A phenylalanine set in a loop rich in aspartate and glutamate is the most distinctive residue of this site on a PPC domain-containing protein from Halobacteria. The binder designed against it was a helical miniprotein of 92 residues. All structures and binding outcomes described here were predicted by computation, and none was measured.

Target sequence: MRTFEGDTGEVVLQLEPGDKALESIEAAIDEHGIDTGYVASGIGSLTQLHIHYVSGYDSFPDFPDEDEEIDEYVKEEAAWEVGSLQGAIADGEPHLHITAFDAEREKMLAGHLEPDSIVHALMEIVIQPIEGVELTRRPEQMDIPMLQER

Starting binder: GELERKKELIEEAKEYFRQAKAALKEIKARAPENPFLKKGIMELYYIVRNANYLERFPGLPLRRFEILAQVAKNVAEESRAELRRVKKEQGQ

Predicted complex (target, then binder):
């Protein structure tokens, strides 16, 4: 992975074949000390896409069962074309969604980016720090963890 | 070790889920228009989704499992407290 830093703190990432997309973004965030920011864009290709998405709420709006499968997880090898990658960074932790297209199967998937999404040819990703606010998702009280100011 | 502690925390969260769900079901039976029901049901979905996530990714930091169990405990306590309020308003 190569990184390039702009005058206003932007970080551009060039990922290489075999790099892991999420883990590389996390490493760049740590290296550049980014607490609060966002991934402005990401494009490229993957040999493996690993995501999750809401597949259904079988019980909703009623009570769920404790073992109800609400999310579907996909980890698939293919020639994935990445159409978008974006999300917010809080407490140095990225929450990212990706869209990717497999032209061979004419299949598009979108979801929460998970570890072990593996770069095929390259990825180009832009990270933008945000100044003047510090965001977190850690609970301050016993409420559900949600994005909030620190 | 730490892996066993993580499994214990998930099971603890599921026990609190069951307690919260039982209380919420009784609230629904007694006061089906109580606005707490919507919040409570969404909190039950949070527990299920995060328990499944943490079971899938046991390598995540122990703190994530501790947070799940604490949130689930608070949801159960809130739900039971609301049930007590509902019963009191109805003369039990």
């Amino acid at each position: 992975m190569r990184t390039f830093e702009g005058d206003t703190g932007e970080v551009v990432l060039q990922l290489e074949p075999g790099d892991k997309a999420l883990e590389s973004i996390e490493a760049a965030i740590d290296e550049h000390g980014i607490d609060t920011g966002y991934v402005a864009s990401g494009i490229g290709s993957l040999t493996q896409l690993h995501i999750h998405y809401v597949s259904g709420y079988d019980s909703f709006p009623d009570f769920p069962d404790e073992d109800e499968e609400i999310d579907e997880y996909v980890k698939e090898e293919a020639a994935w074309e990445v159409g978008s990658l974006q999300g917010a960074i809080a407490d140095g932790e990225p929450h990212l969604h990706i869209t990717a297209f497999d032209a061979e199967r004419e299949k598009m998937l979108a979801g929460h980016l998970e570890p072990d999404s593996i770069v095929h040819a390259l990825m180009e990703i832009v990270i933008q720090p945000i100044e003047g606010v510090e965001l977190t998702r850690r609970p301050e009280q016993m409420d559900i963890p949600m994005l909030q100011e620190r | 070790g730490e892996l066993e502690r993580k499994k214990e925390l998930i099971e603890e969260a599921k026990e609190y889920f069951r307690q919260a769900k039982a209380a919420l079901k009784e609230i629904k039976a007694r006061a089906p228009e109580n606005p707490f029901l919507k919040k409570g049901i969404m909190e039950l979905y949070y527990i299920v989704r995060n328990a499944n996530y943490l079971e899938r990714f046991p390598g995540l930091p122990l703190r994530r499992f501790e947070i799940l169990a604490q949130v689930a405990k608070n949801v159960a306590e809130e739900s039971r407290a609301e049930l007590r309020r509902v019963k009191k308003e109805q003369g039990q």

In the starting model, the binder's first two helices surrounded that phenylalanine, target Phe63. Helix 2 continued toward target Tyr73 and Glu114, and helix 3 lay by the stretch from target Arg138 to Pro145. Each mutant was made from the best design so far and compared with it.

## Mutant 1: K14R

K14R left predicted binding about the same. In helix 1 of the binder, Lys14 only grazed target Glu66, and arginine did likewise, keeping the same charge at the rim of the interface. Binder Arg63 gained a salt bridge to target Glu93, without evident benefit. The starting design was retained.

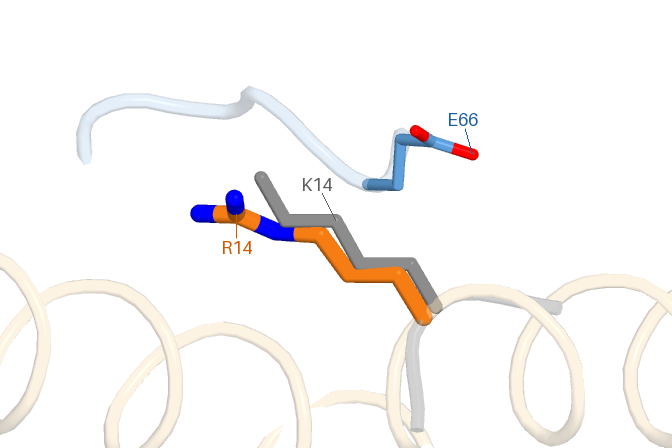
K14R beside target Glu66, with the old side chain in gray, the new one in orange and the target in blue. Each close-up shows one of several predicted models, with close polar atoms joined by dashes; the text goes by what most predictions agree on, which may be fewer bonds.

## Mutant 2: E43I

With E43I, the binder was predicted to bind more tightly. Glu43 in helix 2 had rested against target Ile144, whereas isoleucine made only slight contact there, so better packing was an unlikely explanation. More plausibly, it helped to remove a negative charge near target Asp143, which now formed a salt bridge with binder Lys39. Binder Tyr45 also gained a hydrogen bond to the backbone of target Ser59, and binder Arg63 paired with target Glu93. This became the best design so far.

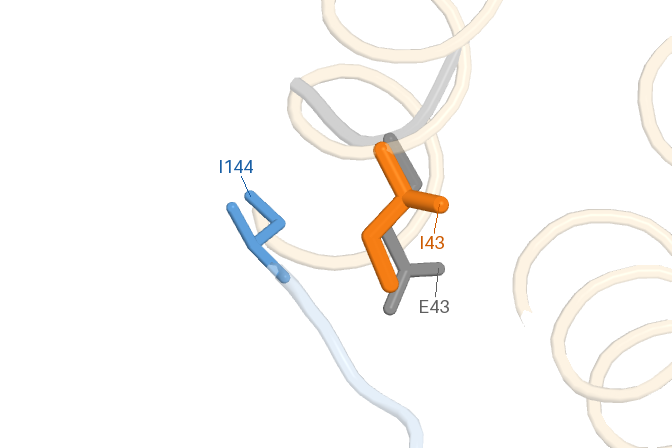
E43I beside target Ile144.

## Mutant 3: Y53F

The predicted effect of Y53F was negative. Both rings at this helix 2 position lay against target His52, Tyr73 and Glu114, but only tyrosine had a hydroxyl to hydrogen bond with Glu114. Losing that bond probably explained the result, which a new hydrogen bond from binder Lys39 to the backbone of target Met142 did not offset. Tyr53 was kept.

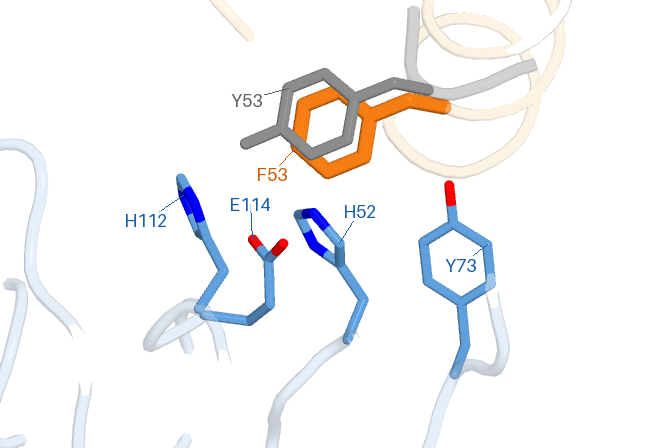
Y53F with target His52, Tyr73, His112 and Glu114.

## Mutant 4: K25I

K25I made no appreciable difference to predicted binding. Lys25 in helix 1 touched target Phe63, and isoleucine did too. The carbon chain of lysine apparently served the ring as well as a fully nonpolar side chain, and the replacement was not adopted.

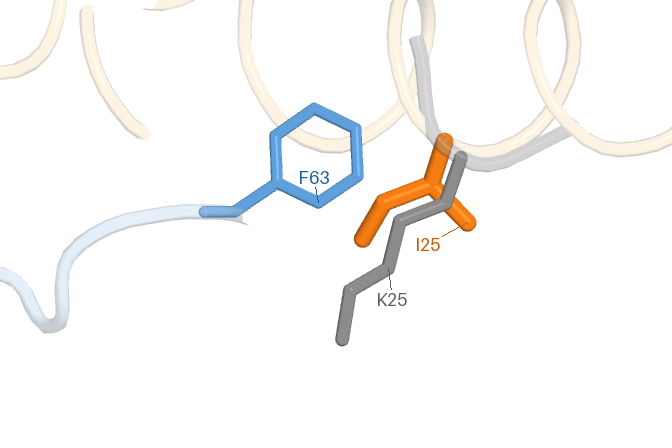
K25I beside target Phe63.

## Mutant 5: F17Y, K25F, R56M

The mutant combining F17Y, K25F and R56M was predicted to bind far more weakly. In helix 1, Tyr17 added a hydrogen bond to the backbone of target Pro64 but lost the phenylalanine's contact with target Asp65. Binder Lys21 also lost its salt bridge to Asp65, and binder Lys14 left target Glu66. Phe25 still met target Phe63, and Met56 in helix 2 still met target Tyr73.

A disturbed grip on the acidic loop, along with less positive charge, may have caused the drop, though no single replacement could be blamed. All were discarded.

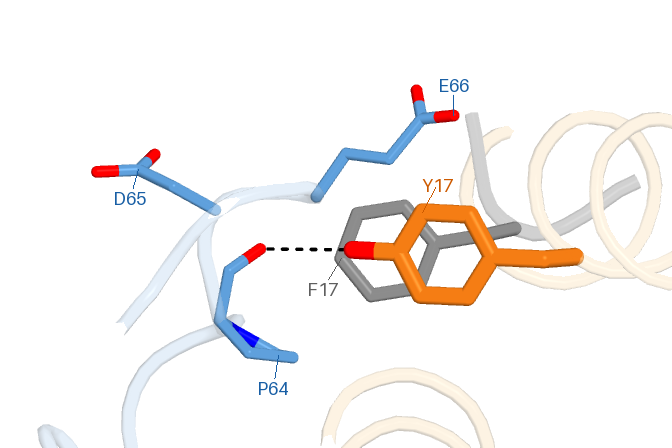
F17Y with target Pro64, Asp65 and Glu66.

## Mutant 6: Y45R, Y46M, N74F

Together, Y45R, Y46M and N74F had a strongly negative predicted effect. Tyr45 in helix 2 had fitted among target Asp58, Ser59, Phe60, Pro64 and Ile70. Arginine made salt bridges to target Asp58 and Glu68 but lost Ile70, as did binder Val48. Met46 retained the tyrosine's contacts with target Ile144 and Pro145, although binder Val71 lost Pro145. In helix 3, Phe74 touched target Gln141 as well as Met142.

The new salt bridges did not rescue the combination, perhaps because the flat rings filled these sites better than flexible chains. The mutant was dropped.

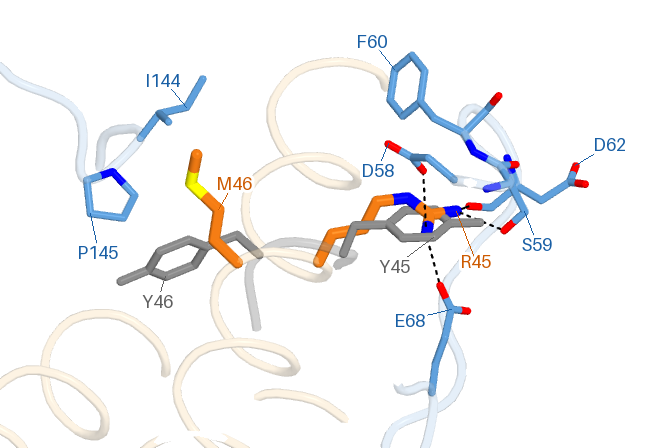
Y45R and Y46M with target Asp58, Ser59, Phe60, Asp62, Glu68, Ile144 and Pro145.

## Mutant 7: Y53R, R56K, F57L

Introducing Y53R, R56K and F57L gave a binder predicted to bind more tightly. Arg53 stayed against target Tyr73, turned the hydrogen bond with target Glu114 into a salt bridge, and hydrogen bonded to target His112. Lys56 preserved the arginine's contact with Tyr73. In the following loop, Leu57 touched only Glu114, where phenylalanine had also reached target His50, Tyr73 and Pro115. Elsewhere, binder Arg64 gained a salt bridge to target Glu93.

As in mutant 3, a polar partner for Glu114 seemed to matter, although Y53R was never tested alone. All three replacements were carried forward.

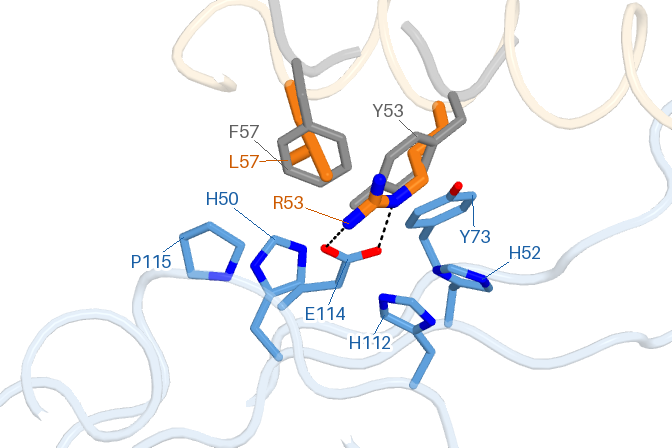
Y53R and F57L with target His50, His52, Tyr73, His112, Glu114 and Pro115.

## Mutant 8: L44I, R63K, R64S

For L44I, R63K and R64S, the predicted effect was negative. Ile44 in helix 2 kept the leucine's contact with target Pro64 but no longer reached target Phe63. In helix 3, Lys63 behaved much like arginine, pairing with target Glu93 while sitting near the like charge of target Arg138. Short, neutral Ser64 gave up the arginine's salt bridge to Glu93. Either lost contact could have contributed, and the best design so far stood.

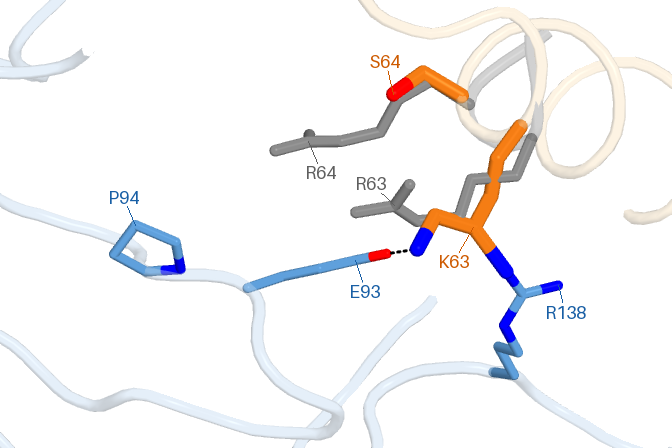
R63K and R64S with target Glu93, Pro94 and Arg138.

## Mutant 9: V48E, R64E, N74Q

A binder carrying V48E, R64E and N74Q was predicted to bind more weakly. Val48 in helix 2 had nestled among target Pro64, Glu66, Glu68 and Ile70. Glutamate instead lay against target Asp67 and Glu68, hydrogen bonding to the latter's backbone. Glu64 lost hold of target Glu93, while Gln74 added a contact with target Gln141. Placing acids opposite an acidic surface was the likely cost, and none of the replacements was kept.

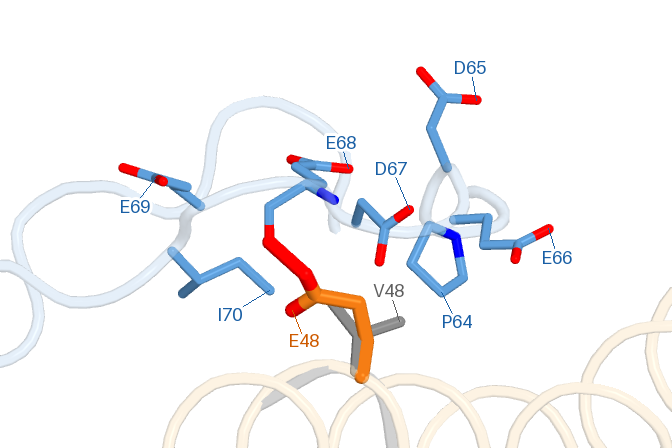
V48E beside the target stretch from Pro64 to Ile70.

## Mutant 10: R18Y, F36Y, Y46F

R18Y, F36Y and Y46F had a negative predicted effect as a set. In helix 1, Tyr18 offered target Glu66 a hydrogen bond in place of the arginine's salt bridge. In helix 2, Tyr36 lost the phenylalanine's contact with target Met142, and binder Lys39 lost contacts with Met142 and Asp143. Phe46 met target Ile144 and Pro145 as tyrosine had. The losses around Glu66 and Met142 offered plausible explanations, and the mutant was set aside.

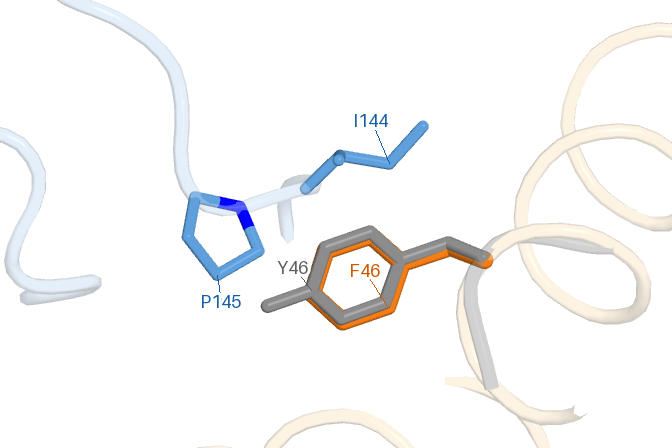
Y46F with target Ile144 and Pro145.

## Mutant 11: P61K

Predicted binding was essentially unchanged by P61K. Binder Pro61, in the loop before helix 3, had no lasting contact with the target. Lysine brushed target Glu26, Asp30 and Gly92 without forming a salt bridge, suggesting that mere proximity to acids was worth little. Binder Asn74 gained a hydrogen bond to the backbone of target Gln141, but the mutant was not adopted.

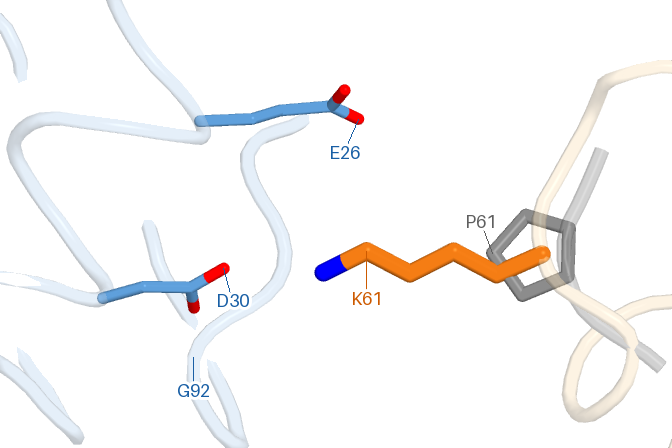
P61K with target Glu26, Asp30 and Gly92.

## Mutant 12: K28I, R49N, R64K

With K28I, R49N and R64K, the design was predicted to bind much more weakly. Lys28 in helix 1 had both paired with target Asp62 and leaned on target Phe63, whereas isoleucine only skimmed target Pro61. Asn49 in helix 2 exchanged the arginine's salt bridge to target Asp71 for hydrogen bonds. Lys64 maintained the salt bridge to target Glu93. The lost charge pairs at positions 28 and 49 were thus the likelier causes, and the mutant was discarded.

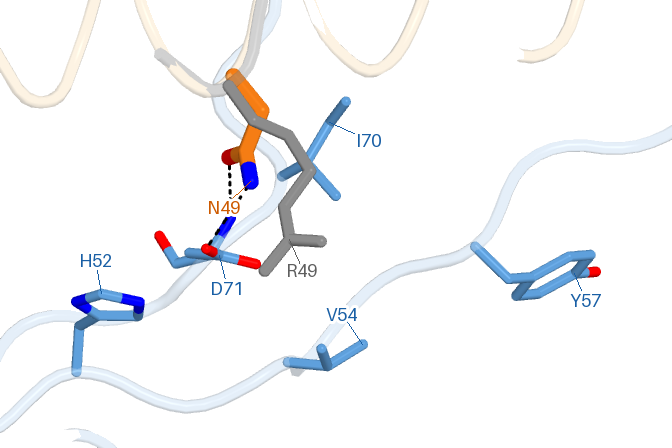
R49N with target His52, Val54, Tyr57, Ile70 and Asp71.

## Mutant 13: N50Q

The predicted effect of N50Q was neutral. Neither amide at this helix 2 position engaged the target consistently, so the extra length apparently had nothing to act on. Asn50 stayed.

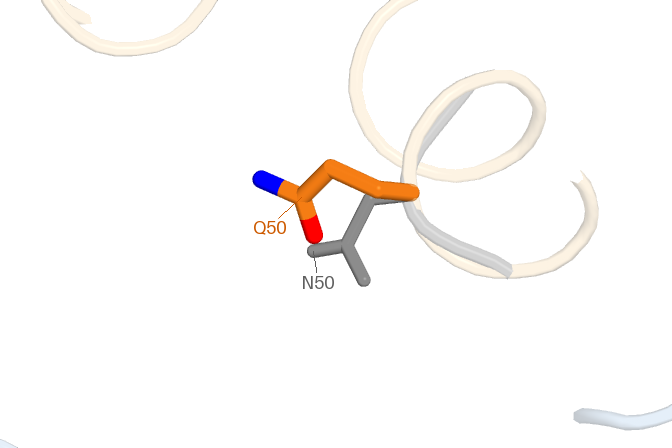
N50Q, with no target residue close enough to be drawn.

## Mutant 14: L24I, R49Y, R64D

Combining L24I, R49Y and R64D had a large negative predicted effect. Ile24 in helix 1 touched target Phe63 as leucine had. Tyr49 hydrogen bonded to target His52 but gave up the salt bridge to target Asp71 and the contact with target Ile70. Asp64 put a negative charge beside target Glu93, its former partner. Binder Arg53 also lost its hydrogen bond to target His112, and binder Tyr46 left target Ile144. Poorer charge matching was again a likely cause, and nothing was carried forward.

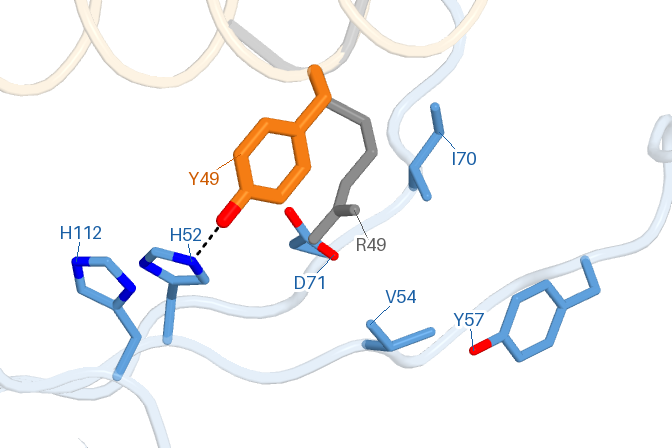
R49Y with target His52, Val54, Tyr57, Ile70, Asp71 and His112.

## Mutant 15: F36L, P61K, R64K

The mutant with F36L, P61K and R64K was predicted to bind more tightly. Leu36 preserved the contact with target Met142. Lys64 kept the salt bridge to target Glu93, and Lys61 now formed one too. Binder Arg63 gained a hydrogen bond to the backbone of target Asp91, and binder Ile67 reached target Pro145, although binder Lys39 lost some contacts.

P61K alone had been neutral, so any benefit from it seemed to depend on the accompanying replacements, perhaps because lysine at 64 left room around Glu93. This became the best design so far.

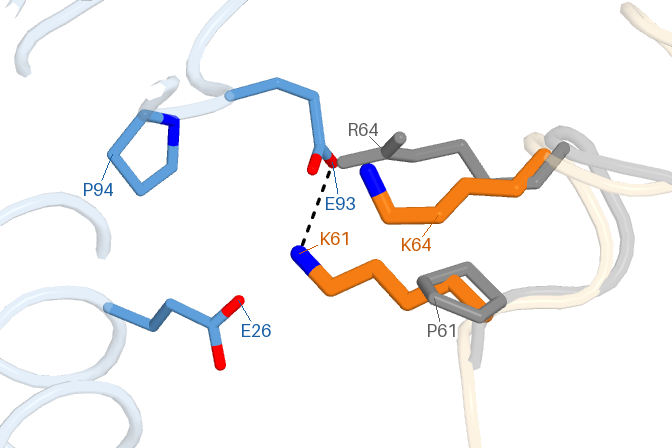
R64K and P61K with target Glu26, Glu93 and Pro94.

## Mutant 16: L24I, I41R, Y46F

For L24I, I41R and Y46F together, the predicted effect was strongly negative. Ile24 and Phe46 retained their predecessors' contacts. Arg41 in helix 2, however, abandoned target Phe63 and hydrogen bonded to the backbone of target Pro61 and Asp62. Binder Lys21 also lost Phe63, and binder Tyr45 lost target Ser59. Opening the pocket around Phe63 probably did the damage, though I41R was not isolated. The mutant was dropped.

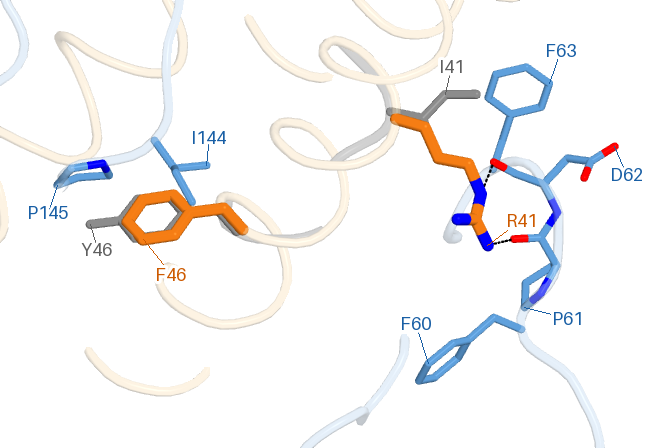
I41R and Y46F with target Phe60, Pro61, Asp62, Phe63, Ile144 and Pro145.

## The final design

Mutant 15 was the best overall. It carried F36L, E43I, Y53R, R56K, F57L, P61K and R64K, and was predicted to bind far more tightly than the starting design, with a confidently modelled interface.

Final binder: GELERKKELIEEAKEYFRQAKAALKEIKARAPENPLLKKGIMILYYIVRNANRLEKLPGLKLRKFEILAQVAKNVAEESRAELRRVKKEQGQ

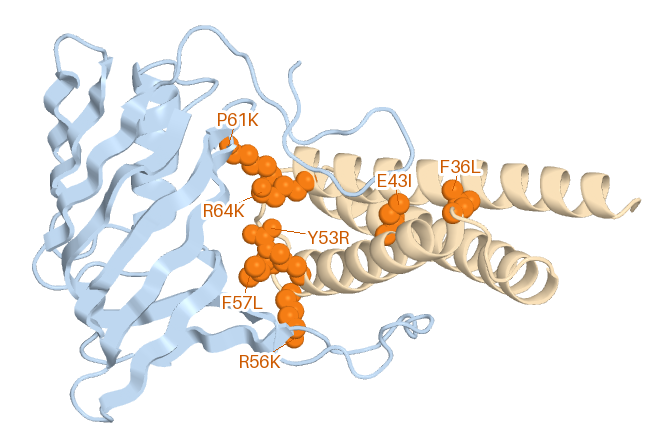
The final complex, with the target in pale blue, the binder in pale orange and side chains that differ from the start as orange spheres.

## What the target wants

The predictions favored a nonpolar pocket around target Phe63 and Pro64, built from binder Phe17, Leu24, Ile41, Leu44 and Val48 and the carbon chains of Lys21, Lys25 and Lys28. Binder Tyr45 added ring packing and hydrogen bonds to the loop's backbone. On the other side, binder Leu36, Ile43 and Tyr46 covered target Met142 to Pro145.

Around this core, they favored positive side chains placed to pair with specific acids. Binder Arg18, Lys21 and Lys28 met target Glu66, Asp65 and Asp62, respectively. Binder Lys39 met target Asp143, Arg49 met target Asp71, and Arg53 met target Glu114. Binder Lys61, Arg63 and Lys64 gathered around target Glu93.

The predictions disfavored acids at binder positions 43, 48 and 64, a purely nonpolar ring at 53, loss of the positive charge at 18, 28 or 49, and arginine in place of Ile41 or Tyr45. Only the lessons at 43 and 53 rested on single replacements, and the others were inferred from combinations.